The target was Cmr5, the CRISPR type III-B/RAMP module-associated protein from Candidatus Bathyarchaeota archaeon. It belongs to a family of small subunits in RNA-guided CRISPR effector complexes.

Target sequence: MSPKKTGENGDKIPVSKSLLNGFFQLILERRLSEAERSLEEIETKIRAEGLNEFNRGFIRALKGILLMHRSNDQYVFLSSLNPNNIDALRKYYQEFTRDAGNMLHGDYDRGYFLAMAKYIYFMLKHAESSRKMGYHLY

The starting binder was an antibody Fv, a heavy and a light variable domain, with each chain numbered sequentially from its first residue.

Starting design, heavy then light: VH: EVKLVESGGGLVAPGGSLKLSCAASGFTVSSSWMSWVRQTPEKRLEWVAYIENVEGEEYYPDTVKGRFTISRDNAKNTLYLQMSSLKSEDTAIYYCIRGAGTPDYWGQGTTLTVSS VL: DVLMTQTPLSLPVSLGDQASISCRSSQTLLTFFGYDSLEWYLQKPGQSPKLLIYRASNRLSGVPDRFSGSGSGTDFTLKISRVEAEDLGVYYCFQALDTPPTFGGGTKLEIK

Predicted starting complex, target first:
């Protein structure tokens, strides 16, 4: 196995797109016990590759998403993540992607922003699929 | 040290095509929000494209949509701007820019002139 | 589109004077994270723009402390406490909170 290139890009998360989107799908469907087990698997895979500040922030955001859905919404932010408000979701996606790549932020915060960006992107794609299919889902 | 070096500018007839390149060093292009911004002869700064660093979505203003394409080659750590159907109003200095949220590094620019 | 209005368009000063440049946005630049997404750039003659101030008030490392940014929401100000010859050029404000990213029209700082 070739040595992993280091130094210039510590932003990689060693979790497949399908595993991450599976977690988001469980959140969206409110299958929260299953989402918790999925998150444990994600965290285990990340820790197996070595923990750094970037992937610590990423994990923290995923834990926050799960906690937010288990408890009362005490965030103004949750009202802005309404799947019916696609324009707001696009704005938040752009804010999080912008800040995830902003090297004037610390690595922990950038990891957090990346996870949030991926979550919002997942919600955007679900909202787009629902509208494309209209009201005739079966 | 972060560096951005644009190339590929020149003189093109209206309706022509041209591809700009931006060689990046000191960071990984795929981990950053990358943009092209142009400066008109009147010194106005205008955004013309960006590609974000998460899912690689591309964004364009209506003035260039369908005519310009931003792309990157991660193996070469290079950003591109493919321009077609060029108009006289596309005459400008084109800057390659790094930065999601805060554009923090600008290249030296490469000049496109569109003239009959 | 977010319109960024800079005043004045031209600002003639004497060396050592205080200079003040205004930028007004057509909508709030306050981000979800509680900071204002407003940048200031200086383009010296023959050079590309260089970042001076980010998030309305934060000086980039290496920018002299005679530069200060202030303001919030829609109204922002760049001040230069004692203008030096190296400060000449065109100043631009910028936002990327809303797409498309937009620049102010520029303020040319020049010596009388």
């Amino acid at each position: 196995m070739s040595p992993k290139k280091t130094g210039e890009n510590g932003d990689k998360i060693p979790v497949s797109k399908s595993l991450l989107n599976g977690f988001f799908q469980l959140i969206l469907e409110r299958r929260l016990s299953e989402a918790e087990r999925s998150l444990e698997e994600i965290e285990t895979k990340i820790r197996a590759e070595g923990l750094n500040e970037f992937n610590r922030g990423f994990i923290r955001a995923l834990k926050g998403i799960l906690l937010m859905h288990r408890s009362n919404d005490q965030y103004v932010f949750l009202s802005s993540l309404n799947p019916n408000n696609i324009d707001a979701l696009r704005k938040y996606y752009q804010e999080f992607t912008r800040d995830a790549g902003n090297m004037l932020h610390g690595d922990y915060d950038r990891g957090y922003f990346l996870a949030m960006a991926k979550y919002i992107y997942f919600m955007l794609k679900h909202a787009e699929s629902s509208r494309k299919m209209g009201y005739h889902l079966y | 040290e972060v560096k951005l070096v644009e190339s590929g500018g020149g003189l093109v007839a209206p309706g022509g095509s041209l591809k700009l390149s931006c060689a990046a060093s000191g960071f990984t292009v795929s981990s950053s929000w990358m943009s092209w911004v142009r400066q008109t002869p009147e010194k106005r700064l205008e955004w013309v494209a960006y590609i974000e660093n998460v899912e690689g979505e591309e964004y364009y203003p209506d003035t260039v949509k369908g005519r310009f394409t931003i792309s990157r080659d991660n193996a070469k750590n290079t950003l591109y701007l493919q321009m077609s159907s060029l108009k006289s109003e596309d005459t400008a200095i084109y800057y390659c820019i790094r930065g999601a949220g805060t554009p923090d590094y600008w290249g030296q620019g490469t000049t496109l002139t569109v003239s009959s | 589109d977010v319109l960024m209005t800079q005043t004045p368009l031209s600002l003639p000063v004497s060396l050592g004077d205080q200079a003040s440049i205004s930028c007004r946005s057509s909508q709030t630049l306050l981000t979800f994270f509680g900071y204002d997404s407003l940048e200031w750039y200086l383009q010296k003659p023959g050079q590309s723009p260089k970042l001076l101030i980010y998030r309305a008030s934060n000086r980039l490392s290496g920018v002299p402390d005679r530069f200060s940014g202030s303001g919030s929401g829609t109204d922002f100000t760049l001040k230069i406490s004692r203008v030096e010859a190296e400060d000449l050029g065109v100043y631009y404000c910028f936002q990327a909170l809303d797409t498309p990213p937009t620049f102010g029209g520029g303020t040319k700082l020049e010596i009388k």

Every structure and every binding effect described here was computed, not measured; the effects are plausible, but they remain predictions.

In the starting model the Fv sat mainly on a helical face of the target. Heavy CDR-H2 lay along target Y93, T97, L114, A117, K118 and Y121, where heavy E55 formed salt bridges with target K17 and K118. Heavy W33, in CDR-H1, covered target T97 and R98. Light CDR-L1 placed F32 against target F77 and Y92, and F33 against F96, D99 and F113. Light Y54 and R55 reached the target loop at L104 and H105, while light CDR-L3 met Q94, E95 and R98.

## Heavy N53Q, light F32L

This variant changed one residue in CDR-H2 and one in CDR-L1. It was expected to be a stronger binder than the starting design and became the parent. Heavy N53 had made only light contact with target T97, A100 and G101; Q53 hydrogen-bonded through its side chain to the backbone of T97, probably because glutamine is longer. Light L32 kept F32's contacts with target F77 and Y92 and its backbone hydrogen bond to E95, and also touched F96. The two changes came together, so their shares are unknown.

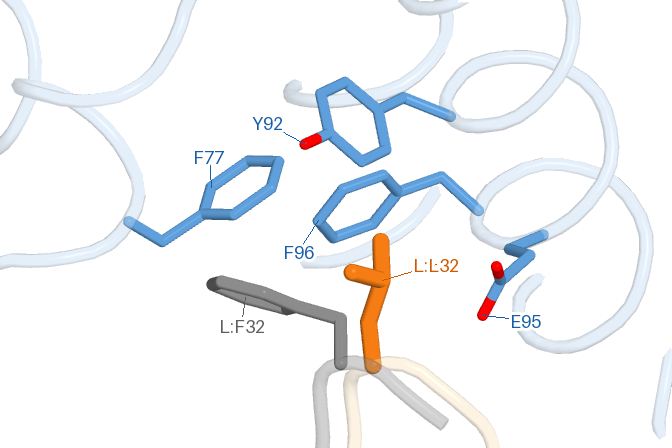
Light F32L in CDR-L1, with target residues F77, Y92, E95 and F96; the old side chain is gray, the new one orange and the target blue. The close-ups each come from a single predicted structure, whose polar contacts are dashed; only those that persist from model to model count as bonds in the text.

## Heavy E52D, light T31S

One acidic residue in CDR-H2 replaced another, alongside a small polar swap in CDR-L1. Again the variant was expected to be a stronger binder, and it was carried forward as the parent. Heavy D52 kept the hydrogen bond to target Y93 and the contacts with Y93 and T97. Nearby, heavy E55 gained a backbone hydrogen bond to Y93, and heavy E57 now touched that tyrosine. Light S31, like T31, made only slight contact, near target E95 and R98. The shorter acid may have suited this crowded spot better, though the pairing leaves that unproven.

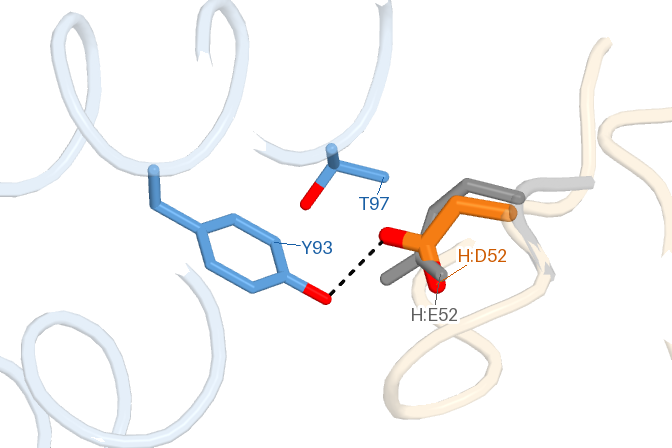
Heavy E52D in CDR-H2, with target residues Y93 and T97.

## Light S31G, R55I, L97M and T99W

All four changes fell in the light-chain CDRs. The variant was expected to be a much weaker binder, so the parent stayed. Light R55 had hydrogen-bonded to target H105, and I55 only grazed N102. W99 lost T99's hydrogen bond to target Q94, M97 touched K91, E95 and R98 only lightly, and G31 remained marginal. Light Y35, itself unchanged, lost its hydrogen bond to target D99. A likely factor was the loss of polar partners, but no single change can be blamed.

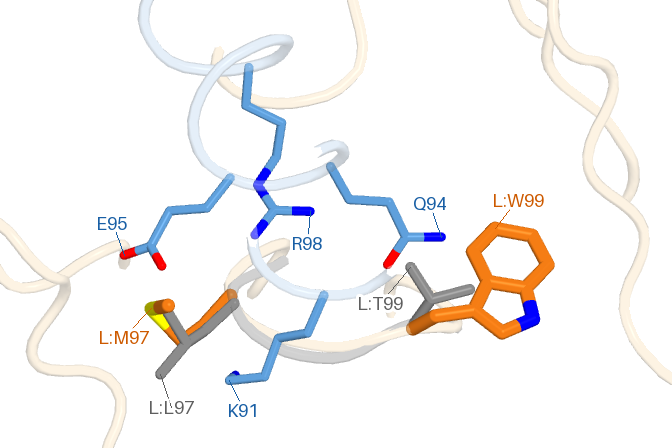
Light L97M and T99W in CDR-L3, with target residues K91, Q94, E95 and R98.

## Heavy E55D and G101L, light S37N and L97F

This variant shortened an acid in CDR-H2, enlarged a glycine in CDR-H3 and altered CDR-L1 and CDR-L3. It was predicted to bind far more weakly, and the parent was kept. In the parent, heavy E55 bridged target K17 and K118 and lay against Y93 and Y121; heavy G101 sat near R98, light S37 hydrogen-bonded to R98, and light L97 rested on E95. The variant's placement on the target could not be modelled reliably, so its contacts cannot explain the result or separate the four changes.

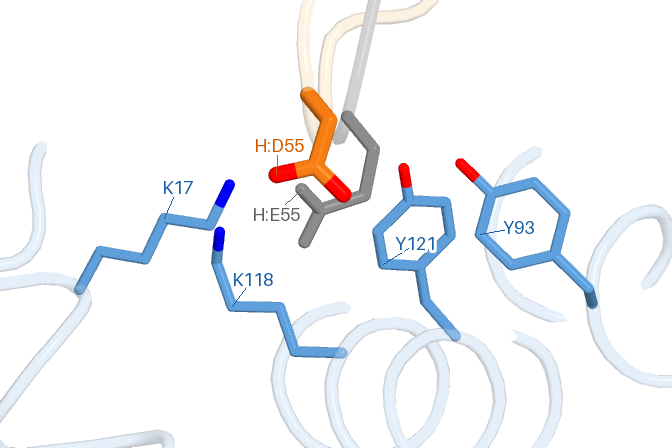
Heavy E55D in CDR-H2, with target residues K17, Y93, K118 and Y121.

## Heavy E55F and T102D, light L97Y and T99L

Here an aromatic side chain replaced the CDR-H2 acid, with further changes in CDR-H3 and CDR-L3. A much weaker binder was expected, and the parent did not change. Heavy T102 had hydrogen-bonded to target N102 and touched L104, and light T99 had hydrogen-bonded to Q94. Phenylalanine cannot form the salt bridges that heavy E55 made with target K17 and K118, which probably hurt. Once more no dependable pose emerged, so the other changes could not be judged.

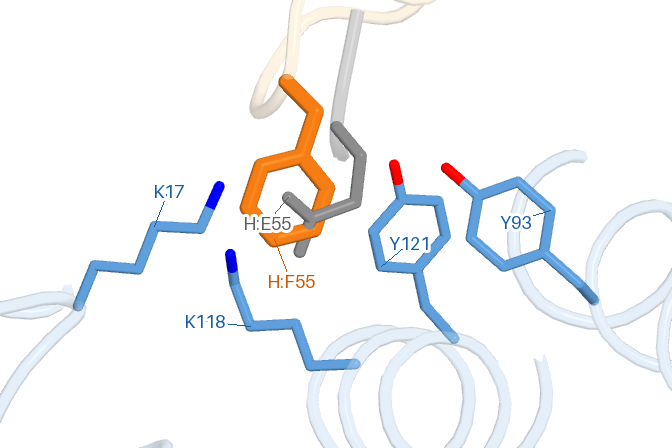
Heavy E55F in CDR-H2, laid onto the earlier design's pose, with target residues K17, Y93, K118 and Y121.

## Heavy D52Q, light S37E

The variant removed a negative charge from CDR-H2 and added one in CDR-L1. It was expected to be a weaker binder, leaving the parent in place. Heavy Q52 still hydrogen-bonded to target Y93 but no longer lay against it, and heavy E55 and E57 lost their own contacts with that tyrosine. Light S37 had hydrogen-bonded to target R98; E37 instead came close to target D99, where two negative charges would be expected to repel. New contacts from heavy T28, R98 and A100 did not offset this in the prediction.

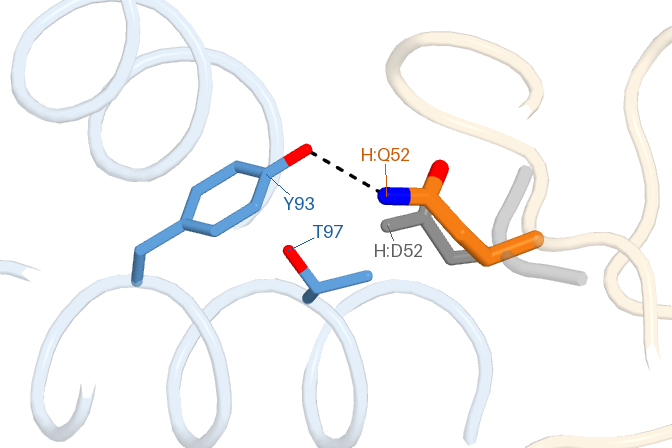
Heavy D52Q in CDR-H2, with target residues Y93 and T97.

## Heavy W33S, light L32Y, Y35S and Y54W

These changes touched CDR-H1, CDR-L1 and the light framework. The variant was expected to bind about as well as the parent, which was therefore retained. Heavy S33 lost most of W33's contact with target T97 and R98, and light S35 lost Y35's hydrogen bond to D99. Against that, light Y32 hydrogen-bonded to target S80, light W54 added H105 to L104, and heavy S32 and Y50 formed hydrogen bonds to the backbone of G101 and to R98. Gains and losses may have roughly cancelled.

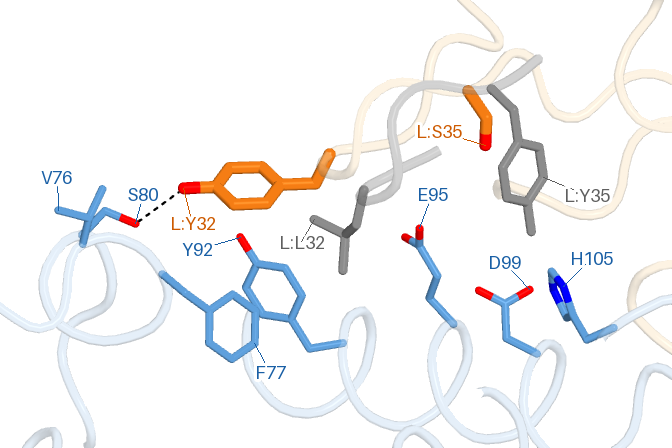
Light L32Y and Y35S in CDR-L1, with target residues V76, F77, S80, Y92, E95, D99 and H105.

## Heavy V54E, light S31T, F33N and T99W

An acid replaced a greasy CDR-H2 residue, with three light-chain changes beside it. The variant was expected to be a much weaker binder, and the parent stood. Heavy V54 had nestled among target Y93, T97, L114 and A117; E54 gave that up for a salt bridge with K118. Burial of a nonpolar side chain probably suited this patch better than a charge. Light N33 hydrogen-bonded to D99 but lost F96, and light W99 lost T99's hydrogen bond to Q94, so the blame may be shared.

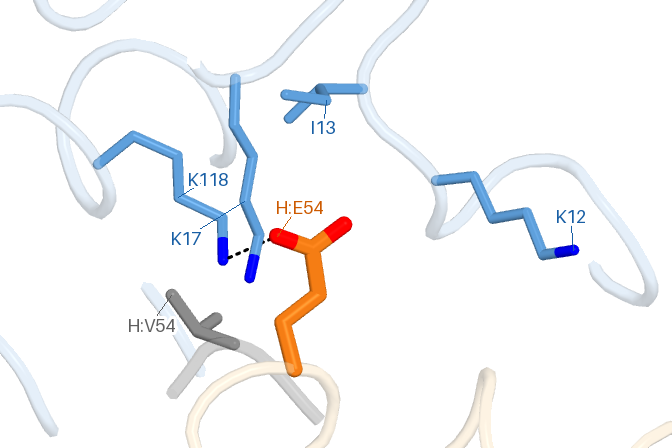
Heavy V54E in CDR-H2, with the old binder laid onto the new pose and target residues K12, I13, K17 and K118.

## Light F33V, S37T

Both changes were in CDR-L1. No real difference in binding was predicted, and the parent was not replaced. Light V33 kept contact with target F113 but lost F96 and D99, as expected of a smaller side chain. Light T37 lost S37's hydrogen bond to target R98. The contacts alone would suggest a penalty, and they do not show why none was predicted.

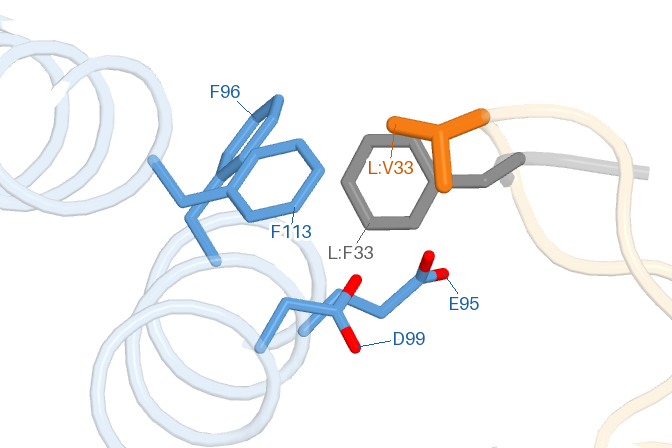
Light F33V in CDR-L1, with target residues E95, F96, D99 and F113.

## Heavy S31I, light Y35L, Y54F and L97Y

This variant made CDR-H1 and CDR-L1 greasier and also changed the light framework and CDR-L3. It was expected to be a weaker binder, so the parent remained. Heavy I31 gained contact with target D11, and light F54 still covered L104. Light Y97 moved from target E95 to K91, while light L35 lost the hydrogen bond to D99. That lost polar contact may have contributed, but Y35S had lost it too, in a variant predicted to match the parent.

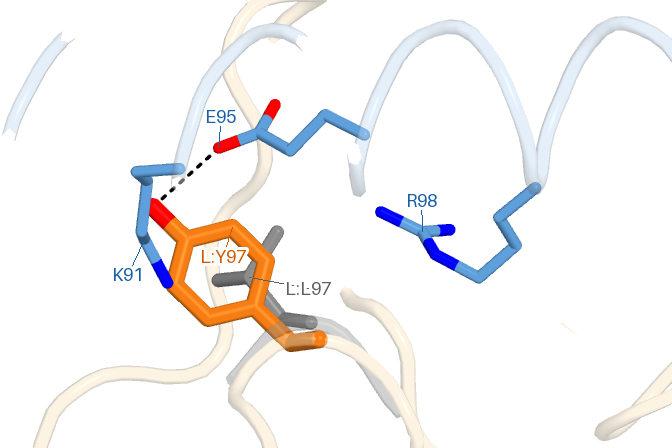
Light L97Y in CDR-L3, with target residues K91, E95 and R98.

## Heavy Q53E, light R55S

One change added a negative charge to CDR-H2; the other shortened a basic residue in CDR-L2. The variant was expected to be a weaker binder and was not carried forward. Heavy E53 moved its side-chain hydrogen bond from the backbone of target T97 to that of G101. Light S55 made no lasting contact, whereas R55 had hydrogen-bonded to H105; serine is probably too short to replace it. The two effects cannot be separated.

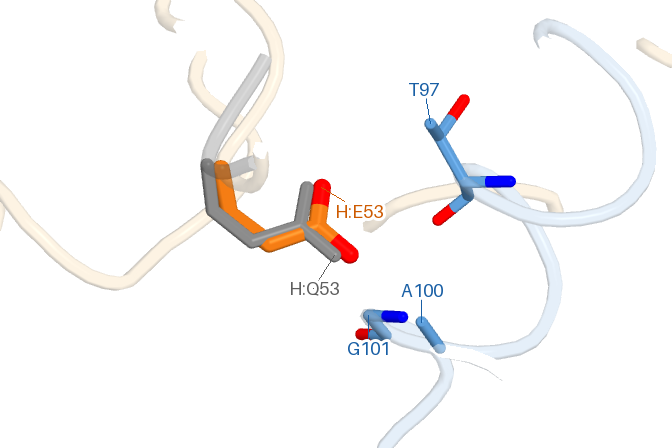
Heavy Q53E in CDR-H2, with target residues T97, A100 and G101.

## Heavy G26P, light Y35V

The changes lay in CDR-H1 and CDR-L1. Weaker binding was predicted, and the parent was kept. Heavy residue 26 made no lasting contact as glycine or proline. Light V35, being nonpolar, could not keep the hydrogen bond to target D99, and heavy T102 lost its contacts with N102 and L104. Which change led to the poorer prediction is unclear.

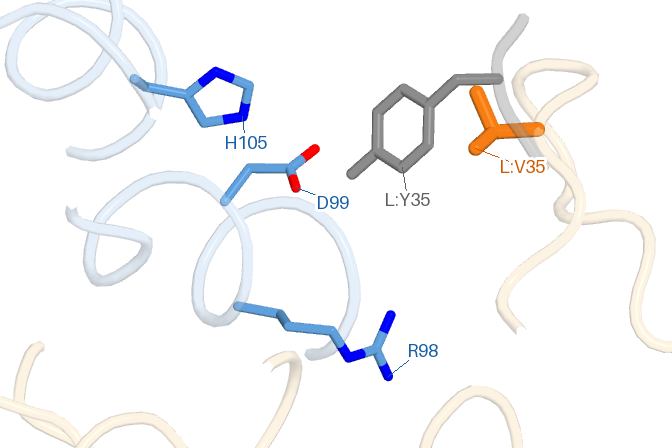
Light Y35V in CDR-L1, with target residues R98, D99 and H105.

## Light F33R, L97A, T99I and P101L

This variant put a positive charge in CDR-L1 and changed three residues in CDR-L3. It was expected to be a stronger binder and became the parent. Light R33 formed a salt bridge with target D99 while touching Y92, E95 and F96; light R55 also bridged D99. Opposite charges meeting there probably helped. Light A97 gave up E95, I99 lost the hydrogen bond to Q94, and residue 101 touched nothing before or after. Heavy T102 lost contacts with N102 and L104, but heavy Y50 hydrogen-bonded to R98.

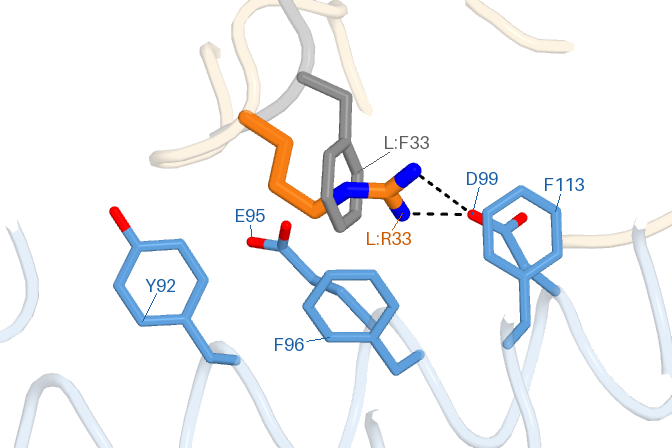
Light F33R in CDR-L1, with the old binder laid onto the new pose and target residues Y92, E95, F96, D99 and F113.

## Heavy S31A, E55D

One small change in CDR-H1 accompanied the shortening of the CDR-H2 acid. The variant was expected to be a much weaker binder, and the parent stayed. Heavy D55 kept a negative charge, but its salt bridge moved from target K118 to K17, and it lost its backbone hydrogen bond to Y93 and contact with that residue. The shorter side chain may have been unable to hold all of E55's contacts. Heavy A31 touched D11, and its share is unresolved.

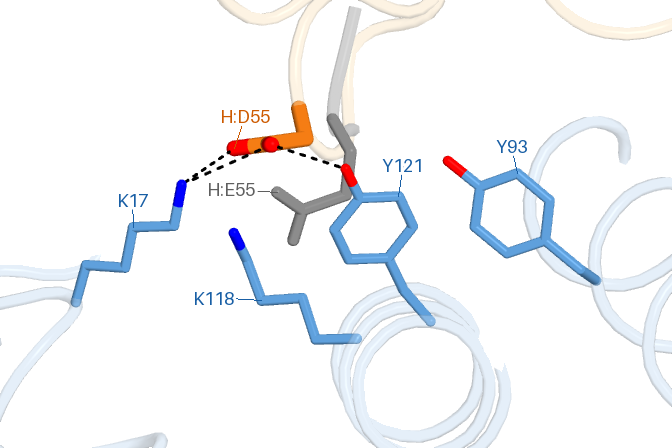
Heavy E55D in CDR-H2, with target residues K17, Y93, K118 and Y121.

## The final design

The best design was the parent carrying heavy E52D and N53Q with light T31S, F32L, F33R, L97A, T99I and P101L. It was expected to be a far stronger binder than the starting design.

Final design, heavy then light: VH: EVKLVESGGGLVAPGGSLKLSCAASGFTVSSSWMSWVRQTPEKRLEWVAYIDQVEGEEYYPDTVKGRFTISRDNAKNTLYLQMSSLKSEDTAIYYCIRGAGTPDYWGQGTTLTVSS VL: DVLMTQTPLSLPVSLGDQASISCRSSQTLLSLRGYDSLEWYLQKPGQSPKLLIYRASNRLSGVPDRFSGSGSGTDFTLKISRVEAEDLGVYYCFQAADIPLTFGGGTKLEIK

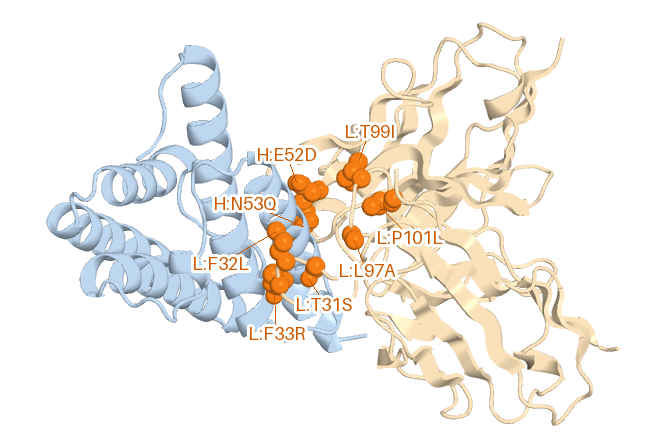
The whole final complex, with the target pale blue, the binder pale orange and the side chains that differ from the start shown as orange spheres.

## What this target wants from a binder

The predictions favor a heavy CDR-H2 that combines acids with a greasy contact. Position 55 appears to want glutamate: aspartate and phenylalanine there came only in much weaker predicted variants, always with other changes. Position 54 suits valine, set among target Y93, T97, L114 and A117; the one acid tried there fared badly in company. Aspartate at 52 and glutamine at 53 are favored over the alternatives tried, and heavy E57 adds a salt bridge with target K125.

On the light chain, position 32 suits a greasy side chain, with leucine in the best design. Arginine at 33 and 55 can meet target D99, and replacing R55 with isoleucine or serine accompanied weaker predictions. Added negative charge near D99 is best avoided. Position 97 does not seem to need bulk, since alanine sat in the best design, and the hydrogen bond from T99 to Q94 proved dispensable there. Tyrosine at 35 is a cautious choice, as its loss was not always penalized. Because most changes were made in groups, these preferences are best tested one at a time.